# Tuning a nanobody against molybdopterin converting factor subunit 1

The target is molybdopterin converting factor subunit 1 from Alteromonadaceae.

Target sequence: MLKVLFFGQIRERLATDQLSLDIAQLPTPLTVKALCEYLASKGEQWRELITTHSCLIAVNQTMANLDTPINGHDEVAIFPPVTGG

Starting nanobody, numbered sequentially rather than by an antibody scheme: QVQLQESGGGLVQAGGSLRLSCAASERSLSDYNIGWFRQAPGREREFLAQILAEGGFKYYAESVKDRTTISRDNAKNTVYLEMNNLNADDTGIYFCAATGKSFTDKESDYAYWGQGTQVTVSS

Predicted structure:
Amino acid sequence: MLKVLFFGQIRERLATDQLSLDIAQLPTPLTVKALCEYLASKGEQWRELITTHSCLIAVNQTMANLDTPINGHDEVAIFPPVTGG
Amino acid sequence: QVQLQESGGGLVQAGGSLRLSCAASERSLSDYNIGWFRQAPGREREFLAQILAEGGFKYYAESVKDRTTISRDNAKNTVYLEMNNLNADDTGIYFCAATGKSFTDKESDYAYWGQGTQVTVSS
């Protein structure tokens, strides 16, 4: 199962700190970009909070790019964009 | 205020490795995101890596990510930078710095800086 963790305002506004996703039901090939698009499709609030150019994404505790592949036992963390002060 | 001190610099053979330490006095590093930068002669400071206080999340500059590891040991109040397969272009002064901001490669986002440690790579 793929684990997705949410941080900051994303966690608070979605009222969700994590999801477990079955990779067999996700787009193929699965990349950071594909996962973000899947999550954004879950609803209007998800689309507002999760965009490929505003969120910071880590895979297995290391910041990743949109092209980074995701495997079924990975941990993906999603952070809001950095805001000043 | 956090006071940072780098150590572990010096002369290294080409193809070798470095392991730098960033230690703090008077304050715990566990509350800070810590970044490493370097400055080659005549160049601007270059971001290398950041490790977050929260969860140990890491951010690496693309140019060095395949040979660089940043890590944190809160028991020793120290952050480490390891880099393998060194070459002459890695010569410079290496700095650690502290910020409250996550996943930033901008030197202006870092409020507290060490004095730097010299690394010289010989061929």

Every structure and change in binding described here is a computed prediction, not a measurement.

## 1. Y59L

The first mutant carries Y59L in the nanobody's CDR2 loop, and the modelled interface improves. The tyrosine rests against the target's M63, while the leucine reaches both T62 and M63.

The whole binder also shifts. Its G55 loses a backbone hydrogen bond to the target's Q61, and its K58 loses backbone pairing with Q61 and M63. In exchange, binder framework residue Y60 settles against Q61 and pairs with it backbone to backbone, and binder K65 hydrogen-bonds to the backbone of target N60. The gain may owe as much to this rearrangement as to the leucine itself. This mutant becomes the incumbent, the design on which further substitutions are made.

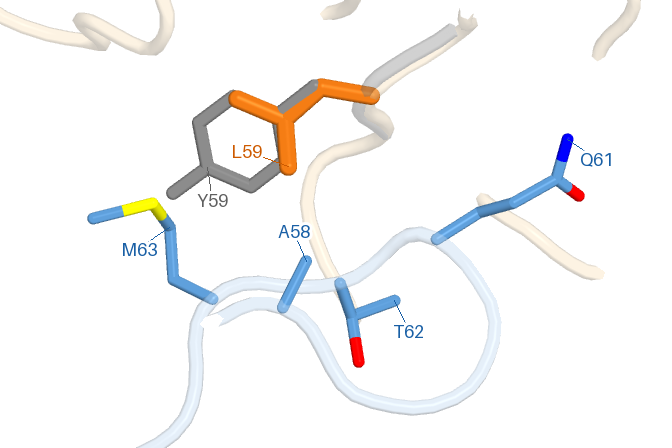
Y59L near target A58, Q61, T62 and M63, with the old binder laid onto the new pose, the old side chain in gray, the new one in orange and target residues in blue. Dashes in these pictures mark polar contacts in a single prediction; the text goes by what most predictions agree on, which may be fewer bonds.

## 2. F57N

F57N, also in CDR2, is expected to hurt badly. The incumbent's phenylalanine lies across a largely nonpolar patch formed by the target's L5, F7, A58, Q61, A77 and F79. With asparagine there, the binder cannot be placed with confidence. A small polar amide is probably a poor cover for this surface, since it would give up hydrogen bonds to water for little in return. F57 stays.

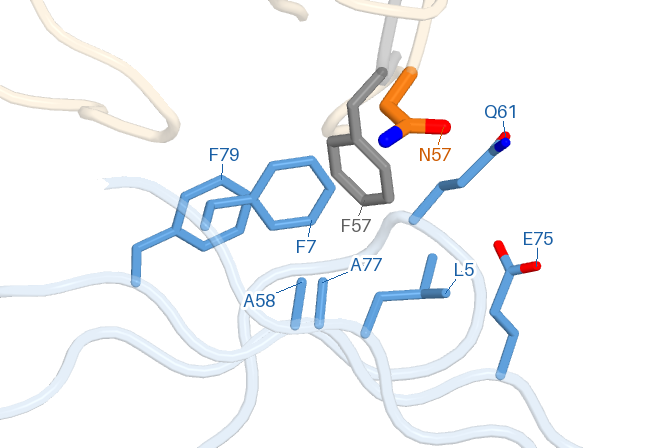
F57N among target residues including L5, F7, A58, A77 and F79.

## 3. F103T

With F103T in CDR3, the modelled interface is essentially unchanged. The phenylalanine touches the target's L56, I57, A58, M63 and F79, whereas threonine keeps only F79. The binder's K65 also loses its contact with target T62.

Shedding so much contact at no clear cost suggests that the ring is an imperfect fit, or contributes less than its reach implies. The incumbent is retained.

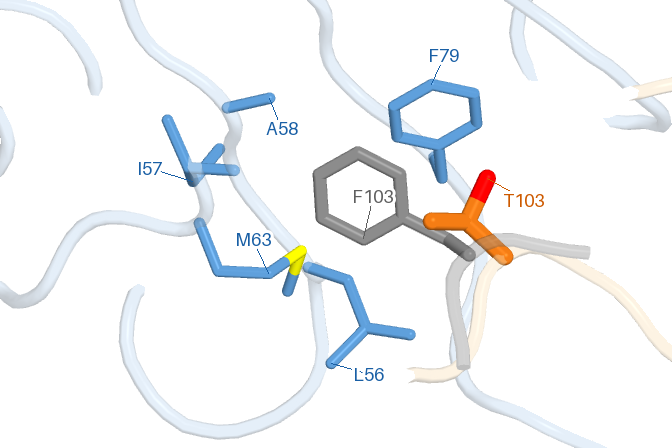
F103T beside the target's L56, I57, A58, M63 and F79.

## 4. E54F and K58N

This mutant pairs E54F with K58N in CDR2, and the modelled interface deteriorates sharply. In the incumbent, E54 leans on the target's F7, hydrogen-bonds to the backbone of G8 and forms a salt bridge with R11. The binder's K58 only grazes target Q61.

No reliable binding arrangement emerges for the mutant. Phenylalanine cannot reproduce the glutamate's polar interactions, which makes it a plausible culprit, but this pair alone cannot separate the two effects. Neither substitution is kept.

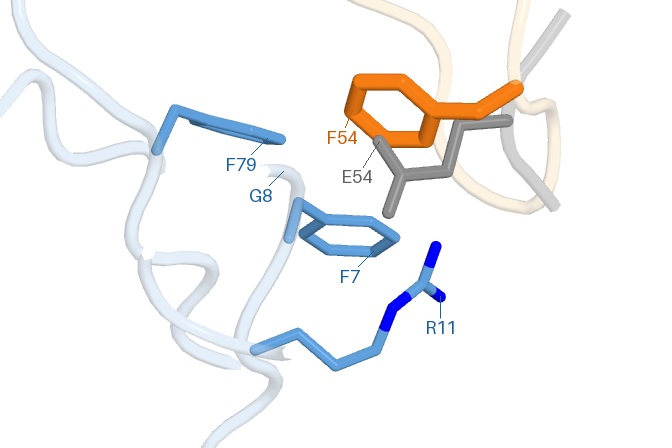
E54F with the target's F7, G8, R11 and F79.

## 5. K58T

On its own, K58T is expected to hurt. The lysine makes only glancing contact with the target's Q61, yet replacing it leaves the binder's position uncertain. The contacts do not explain this result. Threonine branches close to the backbone and might alter the local shape of CDR2, or the lost charge might matter. The incumbent keeps K58.

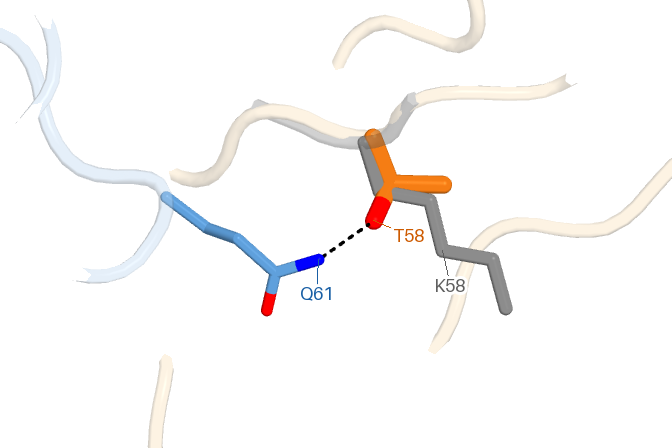
K58T next to the target's Q61.

## 6. E54D and F57L

Combining E54D and F57L in CDR2 makes the modelled interface far worse. Both substitutions preserve general character, one acidic and the other hydrophobic, but the mutant has no dependable placement on the target.

Aspartate is a carbon shorter than glutamate and may struggle to reach both the target's G8 backbone and R11. Leucine lacks the flat face that F57 presents to the patch around target F7 and F79. Either change could be responsible, and both are discarded.

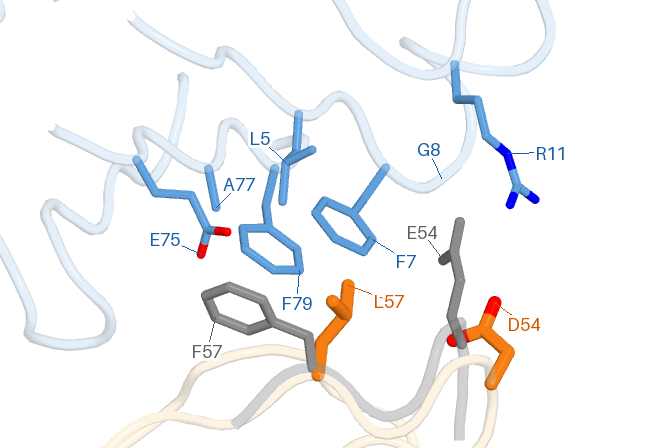
E54D and F57L, laid onto the earlier design's pose, near target residues including F7, G8, R11 and F79.

## 7. L52D

The CDR2 substitution L52D is expected to do severe harm. The incumbent's leucine sits against the target's F79, a strand residue that the binder's F57 and F103 also touch. With aspartate, the prediction no longer settles on a trustworthy complex. The likely reason is that a charged group, which is costly to remove from water, now lies at the edge of a hydrophobic cluster. L52 remains.

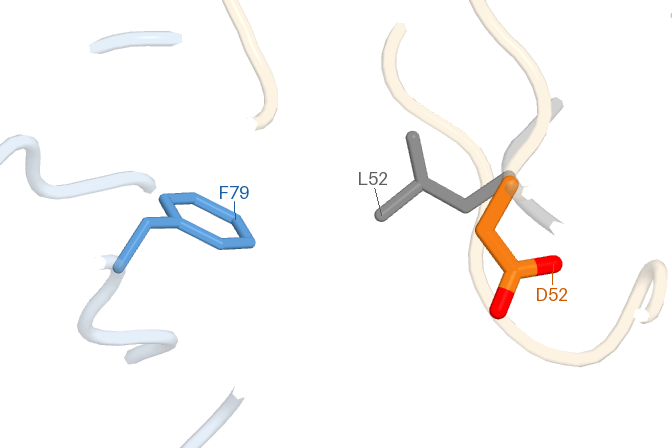
L52D beside the target's F79.

## 8. L59Y and F103W

Here L59Y restores the starting tyrosine in CDR2 while F103W enlarges the ring in CDR3, and the modelled interface deteriorates. In the incumbent, both positions touch the target's M63, with L59 also meeting T62 and F103 extending over L56, I57, A58 and F79.

The mutant's geometry is too uncertain to read. Two bulkier residues might crowd the area around M63, though the blame cannot be divided from this mutant alone. The incumbent stands.

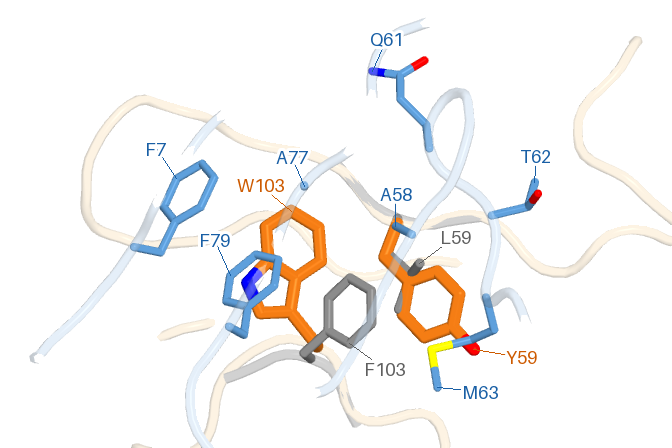
L59Y and F103W, laid onto the earlier design's pose, with target residues including A58, T62, M63 and F79.

## 9. F57S

A steep decline in the modelled interface follows F57S. Serine is tiny and polar, with no means of spanning the target surface from L5 and F7 to A77 and F79, and no convincing complex is predicted. As with asparagine, the loss of broad nonpolar coverage is the probable cause. The substitution is dropped.

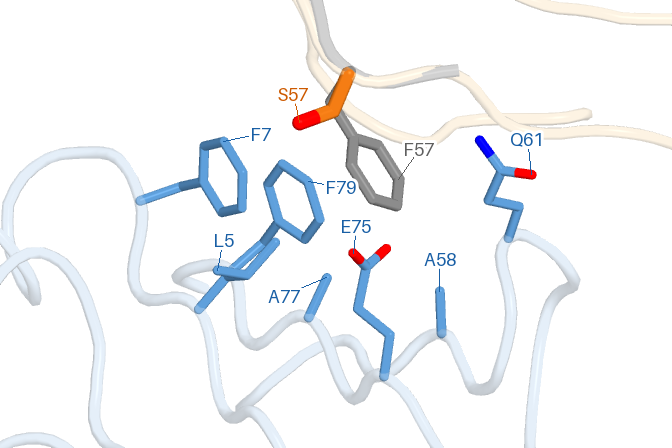
F57S, laid onto the earlier design's pose, near target residues including L5, F7, A77 and F79.

## 10. F57W

F57W puts a larger aromatic residue at the same CDR2 position and is expected to hurt greatly. Tryptophan has ample surface to offer the target's F7, A58, A77 and F79, yet the binder loses its well-defined placement. Aromatic character alone therefore seems insufficient, and the fused rings may be too wide for the space that phenylalanine fills. The incumbent is unchanged.

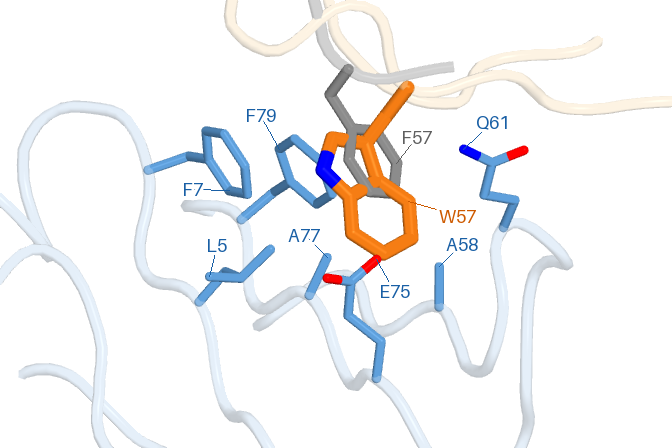
F57W among target residues including F7, A58, Q61, A77 and F79.

## 11. F103W

When F103W is made alone, the modelled interface deteriorates dramatically. Phenylalanine's contacts with the target's L56, I57, A58, M63 and F79 give way to an unreliable arrangement. Since the much smaller threonine is tolerated here, excess bulk is a reasonable explanation.

The loss is larger than when F103W is paired with L59Y, a reminder that the effects of substitutions can depend on their surroundings. The tryptophan is not carried forward.

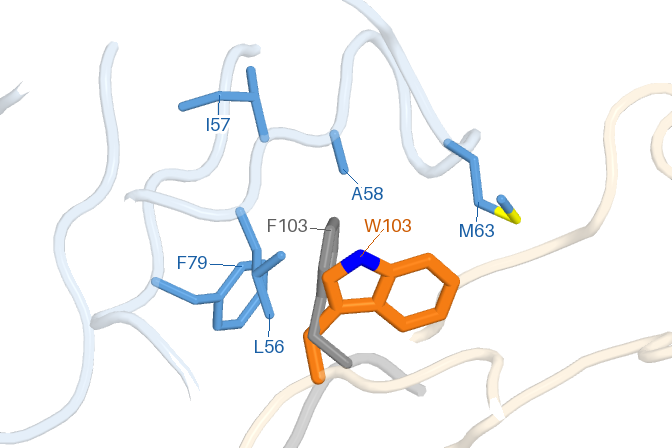
F103W with the target's L56, I57, A58, M63 and F79.

## 12. F57L

F57L, this time with E54 left in place, is expected to be very damaging. Leucine is hydrophobic, but it yields no credible replacement for the ring's contacts around target F7 and F79. With asparagine, serine and tryptophan also faring badly, the site appears to select for phenylalanine's particular size and flat shape. F57 is retained.

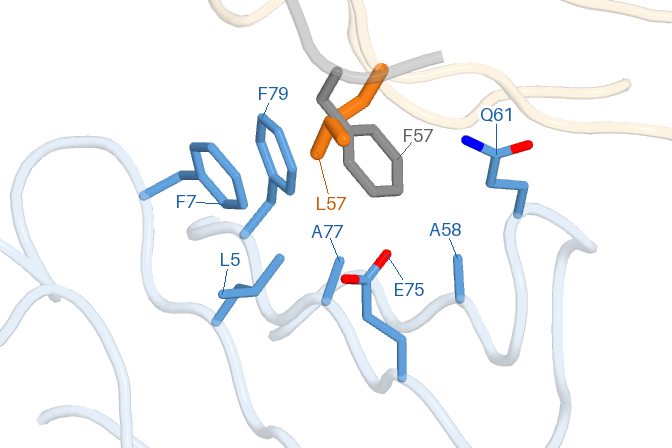
F57L near target residues including L5, F7, A58, A77 and F79.

## 13. D105S

The modelled interface suffers heavily with D105S in CDR3. The aspartate merely brushes the target's M63, yet the serine mutant cannot be positioned reliably. Direct contacts do not account for so large an effect. One possibility is that D105 helps hold CDR3 in the shape that presents its neighbours to the target. It stays in the incumbent.

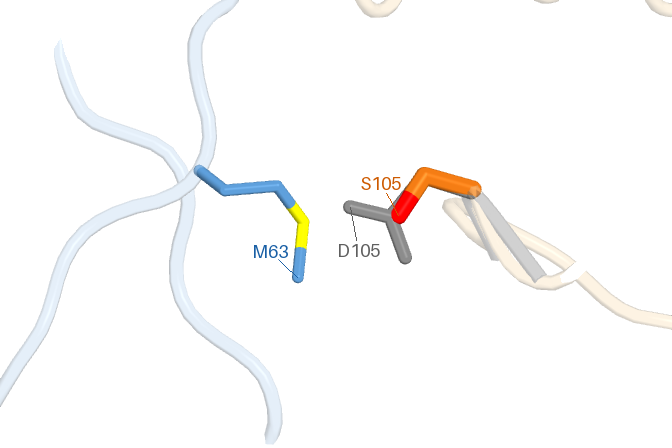
D105S, laid onto the earlier design's pose, beside the target's M63.

## 14. E54F

Made without K58N, E54F is expected to hurt severely. A phenylalanine could in principle still lie against the target's F7, but its side chain can neither hydrogen-bond to the G8 backbone nor form a salt bridge with R11 on the target's helix. The predicted complex becomes uncertain.

This substitution is thus enough to cause a large loss by itself, probably because those polar interactions help anchor CDR2. The incumbent keeps its glutamate.

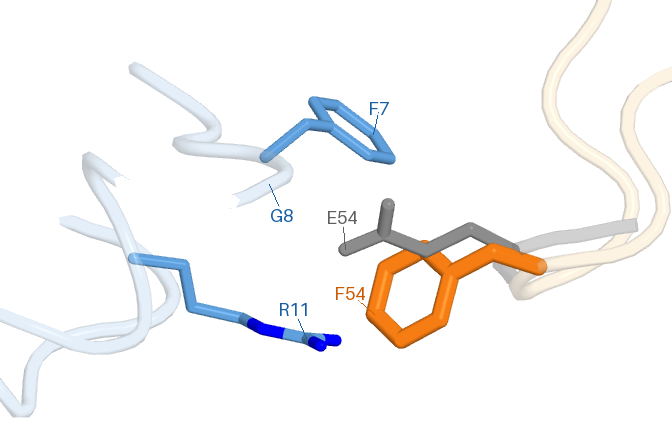
E54F, laid onto the earlier design's pose, with the target's F7, G8 and R11.

## 15. F103I

With F103I in CDR3, the modelled interface improves greatly. Isoleucine keeps the contacts with the target's L56, M63 and F79 while giving up those with I57 and A58. The binder's K65 also leaves target T62, as it does in the threonine mutant.

The gain evidently does not come from touching more residues, but the series at this position suggests a reason. Tryptophan may be too large and phenylalanine somewhat awkward, while threonine fits but offers little nonpolar surface. Isoleucine shares threonine's branched shape and has a larger, entirely hydrocarbon side chain. This mutant becomes the incumbent, carrying Y59L and F103I.

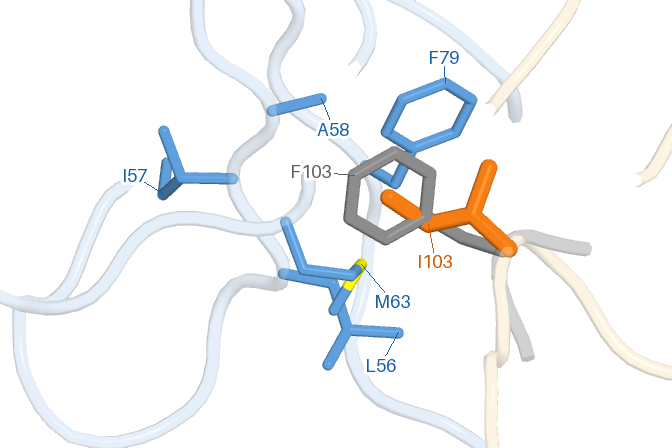
F103I beside the target's L56, I57, A58, M63 and F79.

## 16. K101E and S102Y

Together, the neighbouring CDR3 substitutions K101E and S102Y are expected to help. At position 101, lysine rests on the target's V82, whereas glutamate only skims P81, V82 and T83. At position 102, serine makes faint contact with target L56 and F79, whereas tyrosine lies against F79, P80, V82 and T83.

Aromatic rings often sit well on proline and valine, so better coverage of this target loop is a plausible source of the gain. However, the charge reversal at 101 comes with it, and neither substitution can take sole credit. Both join the incumbent.

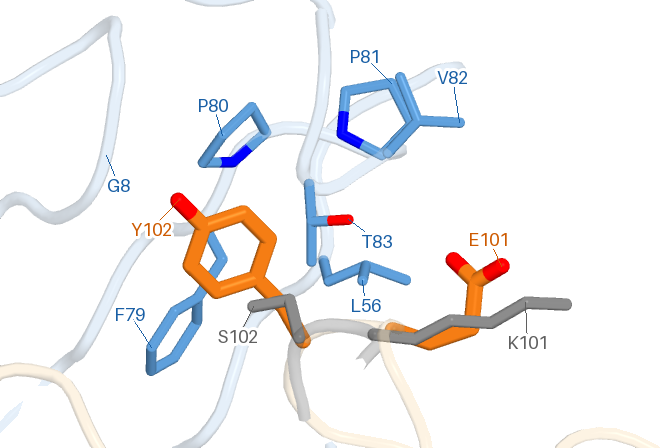
K101E and S102Y near target residues including F79, P80, P81, V82 and T83.

## 17. G100R and Y102L

Introducing G100R and Y102L into CDR3 causes the modelled interface to deteriorate. The glycine's backbone hydrogen-bonds to the target's T83, while arginine finds no lasting partner on the target. Leucine at 102 keeps target F79 and P80 and picks up F7, but lets go of V82 and T83.

The effects spread. The binder's E101 gains hydrogen bonds to T83, but over in CDR2, E54 loses its contact with target F7 and its bond to the G8 backbone, and F57 parts from target A58. These losses may outweigh the new bonds, although they cannot be traced to one substitution. Neither is adopted.

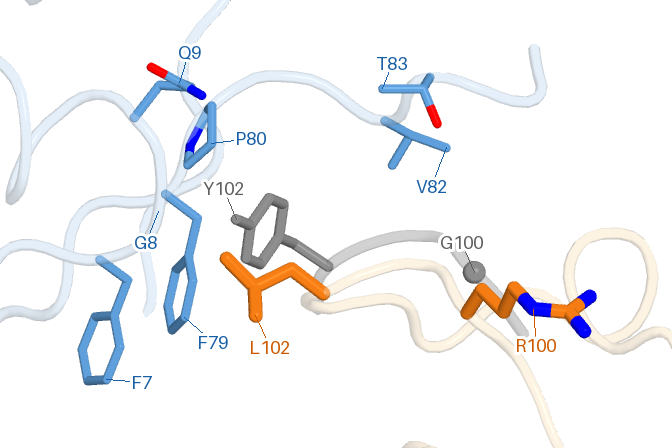
G100R and Y102L with target residues including F7, F79, P80, V82 and T83.

## The resulting design

The best design overall is mutant 16, which carries Y59L, K101E, S102Y and F103I. Its interface is predicted with confidence and is modelled as far better than that of the starting nanobody. In this complex, I103 reaches the target's I57 and A58 as well as L56, M63 and F79, and the binder's D105 rests against M63.

Final sequence: QVQLQESGGGLVQAGGSLRLSCAASERSLSDYNIGWFRQAPGREREFLAQILAEGGFKLYAESVKDRTTISRDNAKNTVYLEMNNLNADDTGIYFCAATGEYITDKESDYAYWGQGTQVTVSS

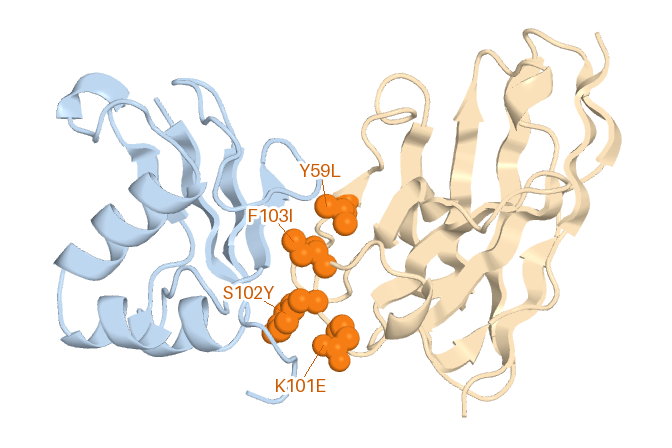
The whole final complex, with the target in pale blue, the binder in pale orange and the side chains that differ from the start as orange spheres.

## What this target wants from a binder

The predictions favor closely fitted hydrophobic side chains on the target's strands around F79. On the binder, that means phenylalanine at 57, leucine at 52 and a compact, branched isoleucine at 103.

Around this core, they favor glutamate at binder position 54, facing the target's G8 and R11. Leucine at 59 covers target T62 and M63, in a pose that lets the binder's Y60 and K65 bond to the backbone of Q61 and N60. Along the target's P80 to T83 loop, the preferred combination is tyrosine at 102 with glutamate at 101, while G100 supplies a backbone hydrogen bond.

The predictions argue against smaller or polar residues at 57, tryptophan at either 57 or 103, an acidic residue at 52, and trading E54's charge for a ring. They also favor keeping the binder's K58 and D105, where the replacements tried are expected to hurt even though both residues touch the target only lightly.